# Side-chain swaps in a minibinder against a DUF4286 protein

The target is a DUF4286 domain-containing protein from Flavobacteriales: MIIYNTTFFVDAAVEEEWLEWFQNEQITNYLEKKHFSEGRFAKVTSHEQDGTVSYAMQLFCENQEKLMQFRKDILPYLQTESLKKFGTKVLSFETEMLHIKDFGSN

The starting binder has 83 residues: MSEEEELEAEIRRAIRRLKRGMRGLGEDPESLKVSSVSLNEDDFYVIDLSGDGQSATIILKAKTKLPIPRVQELLEEEEEEEE

The two are predicted to dock like this:
């Protein structure tokens, strides 16, 4: 299981518009072809920079092959849609992680 | 200002914002290197950065492109340190 983490660096001036668009349109596009089984989306609230807000999205992918197909076939479209609407006011940074264990309180 | 000079200025701005955001997360932007560049039919210039299982993408509207070595120079030159 791979965790595909995307952090979005969003210009504060467009935060509200981007957040509404992302939740209503882009998340559906990430999930549409079932490359990911689960997702979490959150605002990063620690150590805020002036003029920039950050959001993190963690998507769970079964294996590297499925993730590579997503990055090749789907991700370019998603990036292009973001560029059309927000340009460089939204940048992204991606990290791939190997999921080891889920845990919780008793 | 030429189209190439305008593109370099836009790339530098995007790099500064990316580095600032990454350092704000406790990440090291120096771990990324330019892995590809492309200019598609809709005039989207795409720069892929990658390293150590991490990646970033800078996409700009442009009518020209720069070769990978030049973009790598820009990546290495730019610091987040605007006052």
């Amino acid at each position: 299981m791979i965790i595909y983490n995307t952090t979005f660096f969003v210009d504060a001036a467009v935060e509200e518009e981007w957040l509404e668009w992302f939740q209503n349109e882009q998340i559906t596009n990430y999930l549409e072809k079932k490359h990911f089984s689960e997702g979490r989306f959150a605002k990063v609230t620690s150590h805020e920079q002036d003029g920039t807000v950050s959001y993190a999205m963690q998507l769970f992918c079964e294996n590297q092959e499925k993730l590579m197909q997503f990055r090749k076939d789907i991700l370019p479209y998603l990036q292009t849609e973001s560029l059309k609407k927000f340009g460089t006011k939204v940048l992204s940074f991606e990290t791939e992680m190997l999921h080891i264990k889920d845990f919780g309180s008793n | 200002m030429s189209e190439e000079e305008e593109l370099e200025a836009e790339i530098r701005r995007a790099i500064r914002r990316l580095k600032r955001g990454m350092r704000g997360l406790g990440e090291d932007p120096e771990s990324l290197k330019v892995s590809s560049v492309s200019l598609n039919e809709d005039d989207f210039y795409v720069i892929d950065l990658s390293g150590d299982g991490q990646s970033a993408t800078i996409i700009l509207k442009a009518k020209t492109k720069l070769p990978i070595p030049r973009v790598q120079e820009l990546l290495e030159e730019e610091e987040e340190e605007e006052e």

The binder's third strand pairs with the target strand around E94 and reaches a target helix bearing Q79 and L83. Its first helix covers target F9, L91 and F93. Every structure and outcome here is computed, and none comes from a measurement.

Each step makes one or more swaps in the binder and compares the result with the reference, the best design so far.

## 1. What does E27Y do in the binder's loop?

E27Y is predicted to be tolerated. Glutamate and tyrosine both rest against target F93, so the ring finds no new partner. The starting design remains the reference.

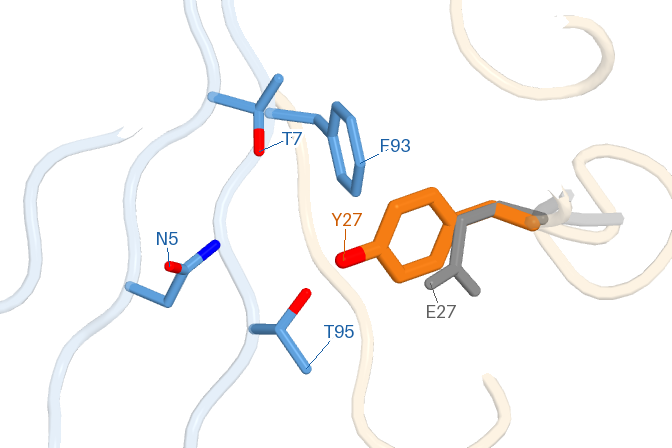
E27Y near target T7, F93 and T95, with the old side chain gray, the new one orange and target residues blue. Here and below, any dashes link polar atoms that lie close in one sampled model; the text follows the consensus of the predictions, so the two can differ.

## 2. How does F44H fare on the second strand?

F44H is predicted to be strongly advantageous and becomes the reference. Phenylalanine lies against T80, L83 and K84 on the target helix, while histidine keeps only L83. Binder L25 also loses target T7. Shrinking contact doesn't explain the gain, though a smaller, more polar ring may sit more comfortably beside threonine and lysine.

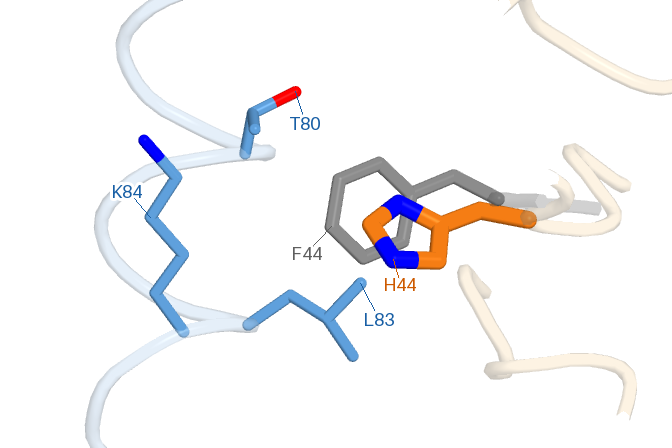
F44H beside target T80, L83 and K84.

## 3. What happens with L25Y on the first helix?

L25Y is predicted to be severely damaging, so leucine stays. Tyrosine gives up target F9 for T7, V44, H47 and F93, and binder Q54 loses its hydrogen bond to target T95. The bulky ring touches more of the target but probably fits less well than leucine against F9.

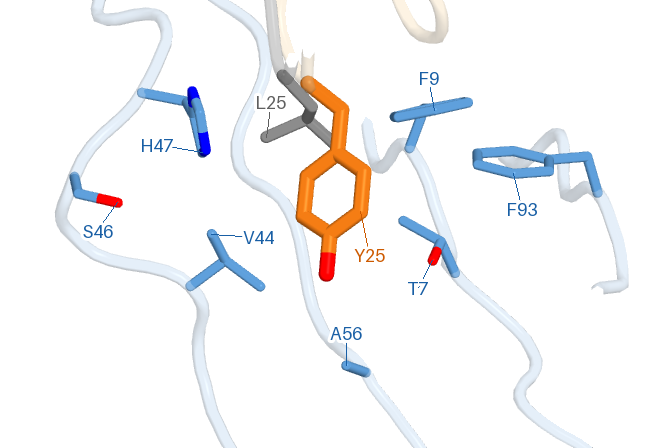
L25Y among target T7, F9, V44, H47 and F93.

## 4. What does G53N change just before the third strand?

The swap is predicted to be advantageous, and G53N joins the reference. Glycine already makes a backbone hydrogen bond with target E96. Asparagine keeps it and adds a side-chain bond to the same residue's backbone, plausibly securing the end of the strand pairing.

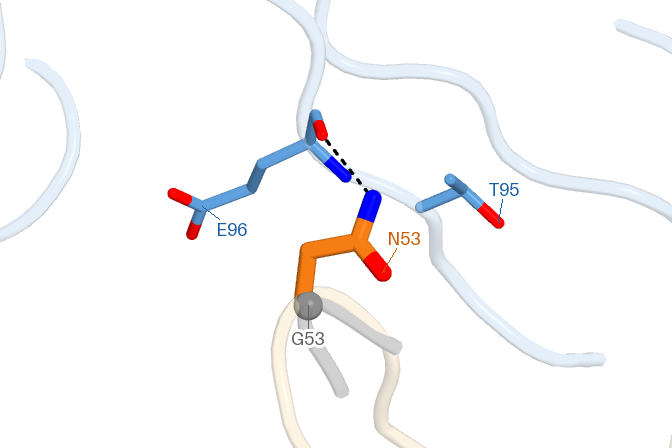
G53N next to target T95 and E96.

## 5. How does Q54V sit in the third strand?

Q54V is predicted to be tolerated, leaving the reference unchanged. Glutamine touches target F93 and hydrogen-bonds to T95, whereas valine retains only F93. Binder N53 loses its side-chain bond and L25 leaves target H47, while L60 gains target T88. Valine's preference for strands may help offset the losses.

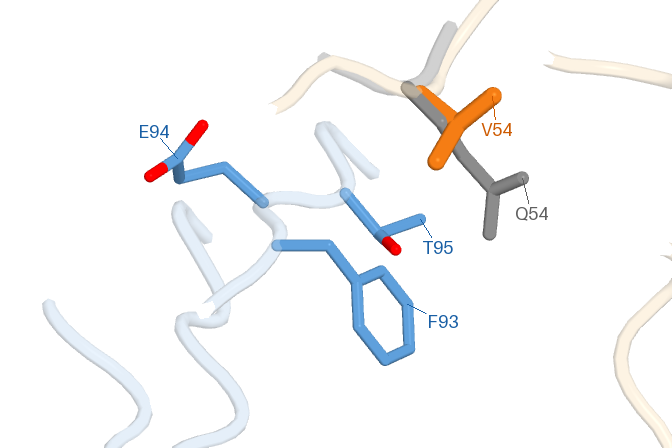
Q54V alongside target F93, E94 and T95.

## 6. What follows from A56R?

A56R is predicted to be highly damaging and is dropped. Alanine's methyl group sits against target F93, but the arginine variant cannot be placed on the target with confidence, so its contacts are unknown. A long, charged side chain probably has no room here.

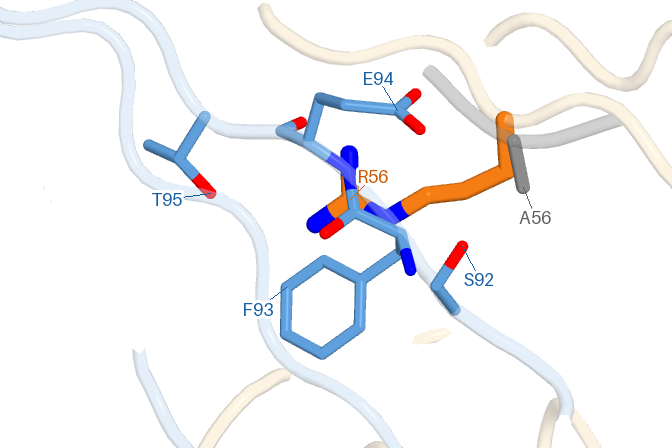
A56R, laid onto the earlier design's pose, near target S92, F93, E94 and T95.

## 7. How do E27Y + I59L behave together?

E27Y + I59L is predicted to be damaging, and neither swap is kept. Position 27 still touches target F93, and position 59 still meets target Q79 and L83. Binder Q54, however, loses its F93 contact and its bond to target T95. This step alone cannot assign blame to either swap.

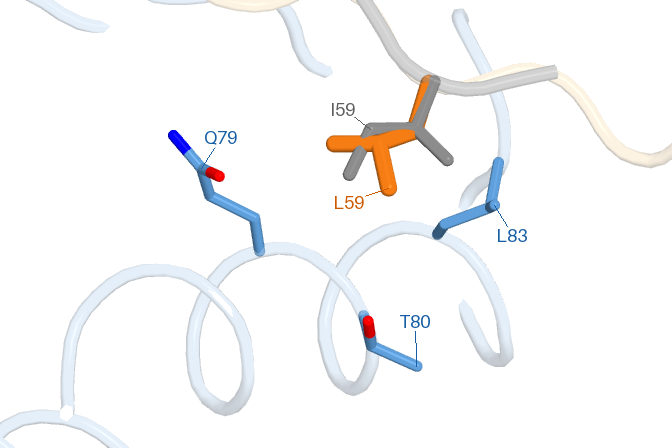
I59L beside target Q79, T80 and L83.

## 8. What does I59V do against the target helix?

I59V is predicted to be tolerated, and the reference stands. Valine, a carbon shorter than isoleucine, keeps target L83 but no longer reaches Q79. Binder Q54 also slips off target F93. Neither contact appears essential in this setting.

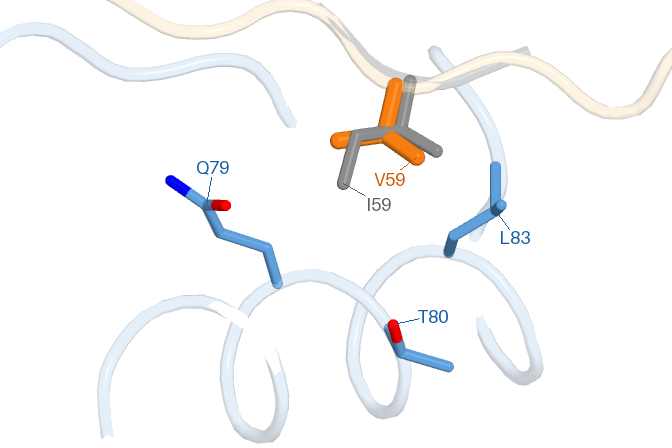
I59V facing target Q79, T80 and L83.

## 9. How does the loop respond to E27F?

E27F is predicted to be very damaging, so glutamate remains. Phenylalanine touches target F93 just as glutamate does, but the surroundings change. Binder R20 gains a backbone bond to target Q49, while L25 loses target H47, N53 its side-chain bond to target E96, and Q54 its bond to target T95. The ring may unsettle the nearby strand pairing.

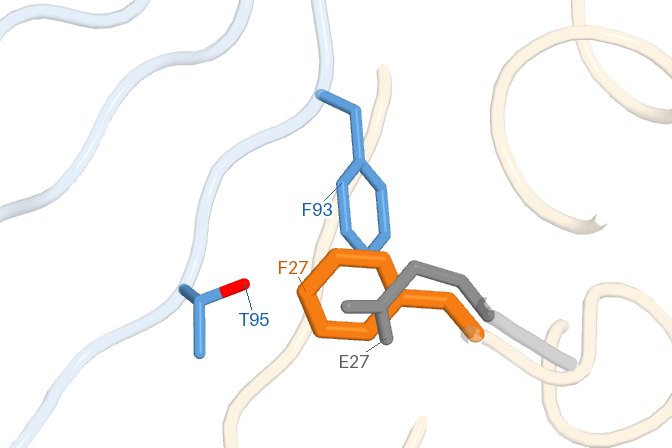
E27F near target F93 and T95.

## 10. What does I59L do alone?

On its own, I59L is predicted to be advantageous and enters the reference. Leucine keeps isoleucine's partners, target Q79 and L83, while binder L60 gains target T88 and K61 gains target L83. Moving the side chain's branch point outward may let this end of the strand settle closer. The result also points to E27Y as the liability in step 7.

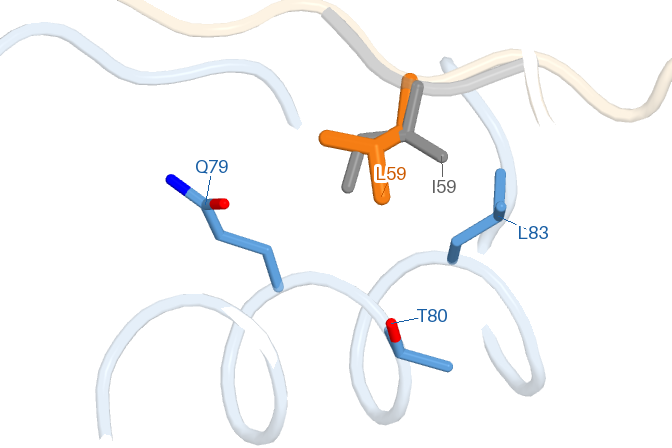
I59L with target Q79, T80 and L83.

## 11. What comes of K19R + G24H on the first helix?

The pair K19R + G24H is predicted to be advantageous, and both swaps carry forward. Neither lysine nor arginine at 19 holds a lasting target contact. Histidine has none either, giving up glycine's backbone bond to target H47. Binder R20 loses its salt bridge to target D50, and L25 loses target H47. These contacts don't explain the gain, and this step cannot divide the credit.

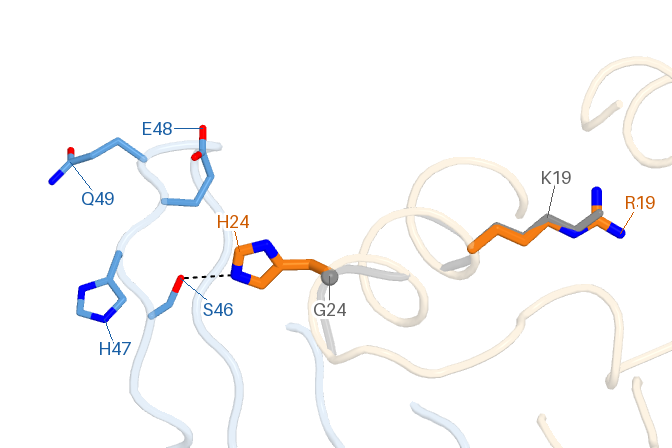
K19R + G24H, with target S46, H47, E48 and Q49.

## 12. What is the effect of P69E on the second helix?

P69E is predicted to be neutral and is not adopted. Neither proline nor glutamate engages the target, so the added charge has no evident partner there.

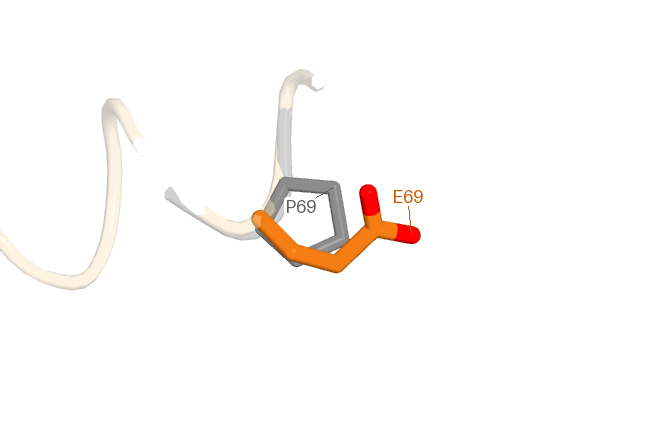
P69E, with no target residue close enough to draw.

## 13. How does E27Y fare in the current reference?

Here E27Y is predicted to be severely damaging and is set aside. Tyrosine again simply takes over glutamate's contact with target F93, which doesn't explain the drop. Since the same swap is tolerated in step 1, its cost seems to depend on the rest of the binder.

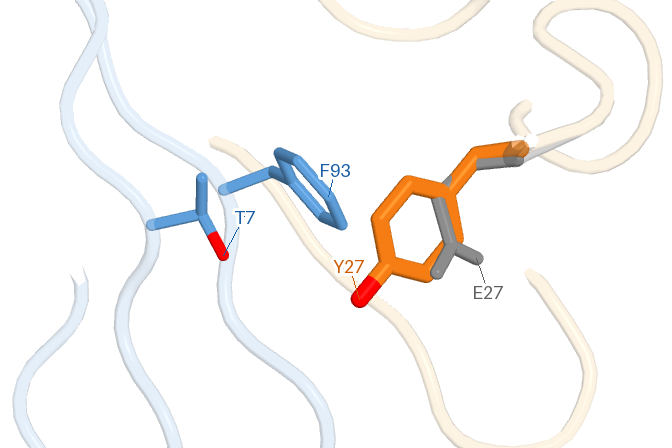
E27Y beside target T7 and F93.

## 14. What happens when H24G restores glycine?

H24G is predicted to be tolerated, and the reference keeps histidine. Where histidine has no persistent contact, glycine just grazes target H47 and Q49, and binder R20 regains its salt bridge to target D50. With R19 still present, this suggests that K19R supplies much of the gain in step 11, perhaps by stabilizing the binder's helix.

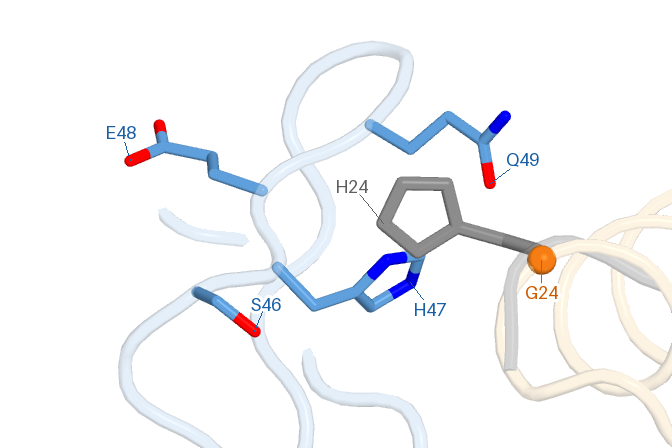
H24G near target S46, H47, E48 and Q49.

## 15. What does S55N change within the strand pairing?

S55N is predicted to be neutral, so serine stays. Serine's side chain hydrogen-bonds to target R71 and E94, while asparagine merely leans on R71. The backbone bond to E94 survives, suggesting that it matters more than the side-chain bonds.

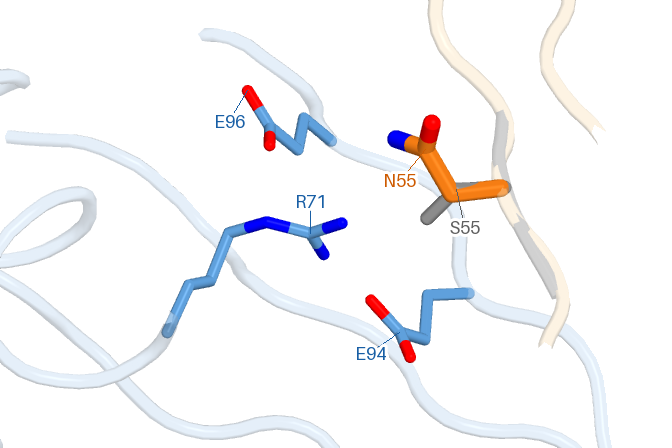
S55N among target R71, E94 and E96.

## 16. How does I15F + E27Y play out?

I15F + E27Y is predicted to be tolerated and does not replace the reference. Neither residue at helix position 15 steadily touches the target. Y27 keeps the contact with target F93, and binder Q54 loses its bond to target T95. Given step 13, I15F appears to offset the tyrosine's cost, though the contacts don't show how.

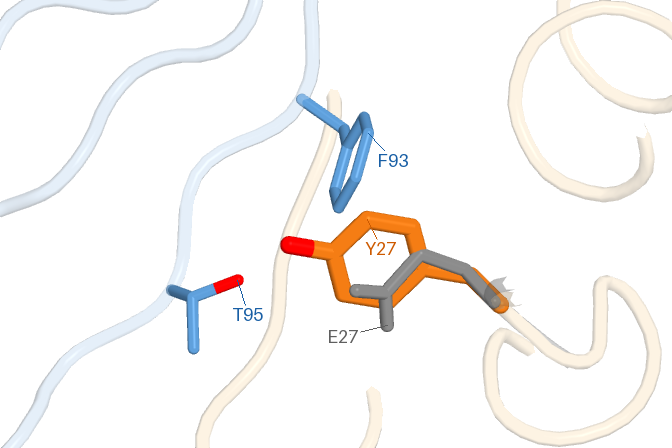
E27Y next to target F93 and T95.

## 17. What does Q54F do in the third strand?

Q54F is predicted to be strongly damaging, and glutamine is retained. Phenylalanine trades glutamine's contact and hydrogen bond with target T95 for contact with F93. Binder N53 loses its hydrogen bonding to target E96, including the backbone pairing. Valine preserves that pairing in step 5, so the larger ring may be prying the strand end away.

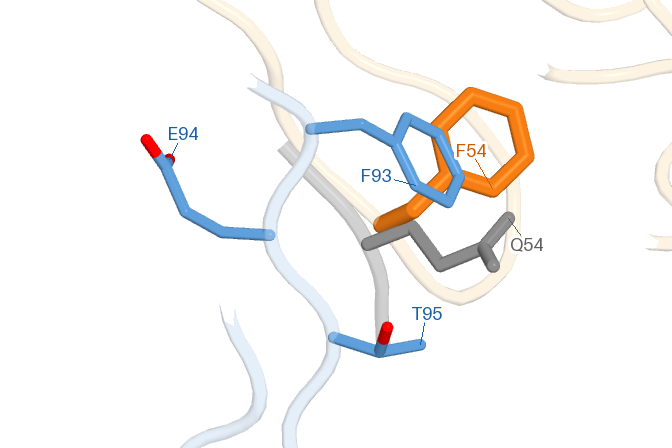
Q54F alongside target F93, E94 and T95.

## The resulting design

The best design overall comes from step 11 and carries K19R + G24H + F44H + G53N + I59L: MSEEEELEAEIRRAIRRLRRGMRHLGEDPESLKVSSVSLNEDDHYVIDLSGDNQSATILLKAKTKLPIPRVQELLEEEEEEEE

It is predicted to be far better than the start, and its interface is modelled with confidence.

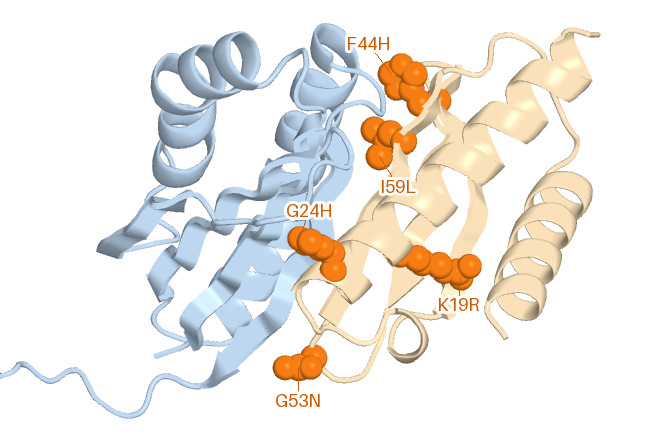
The whole final complex, with the target pale blue, the binder pale orange and side chains that differ from the start as orange spheres.

## What this target wants from a binder

The predictions favor an intact strand pairing, with binder positions 53 and 55 bonded to the backbone of target E96 and E94. Asparagine is preferred to glycine at 53. Position 54 accepts glutamine or valine, 55 accepts serine or asparagine, and 56 does best left as a small alanine against target F93.

Along the target helix, they favor histidine over phenylalanine at binder position 44 and leucine at 59, both against target L83. Binder T57 hydrogen-bonds to target Q79. On the binder's first helix, L18, M22 and L25 cover target F9 with nonpolar, nonaromatic side chains, while R17 bonds to the backbone of target T88 and K89. Of these helix contacts, only L25 is tested. Arginine at 19 appears helpful despite having no steady target contact.

The main thing to avoid is added bulk around target F93. Tyrosine at binder position 25, phenylalanine at 54 and arginine at 56 all carry large predicted costs, and an aromatic ring at 27 is neutral at best and often damaging.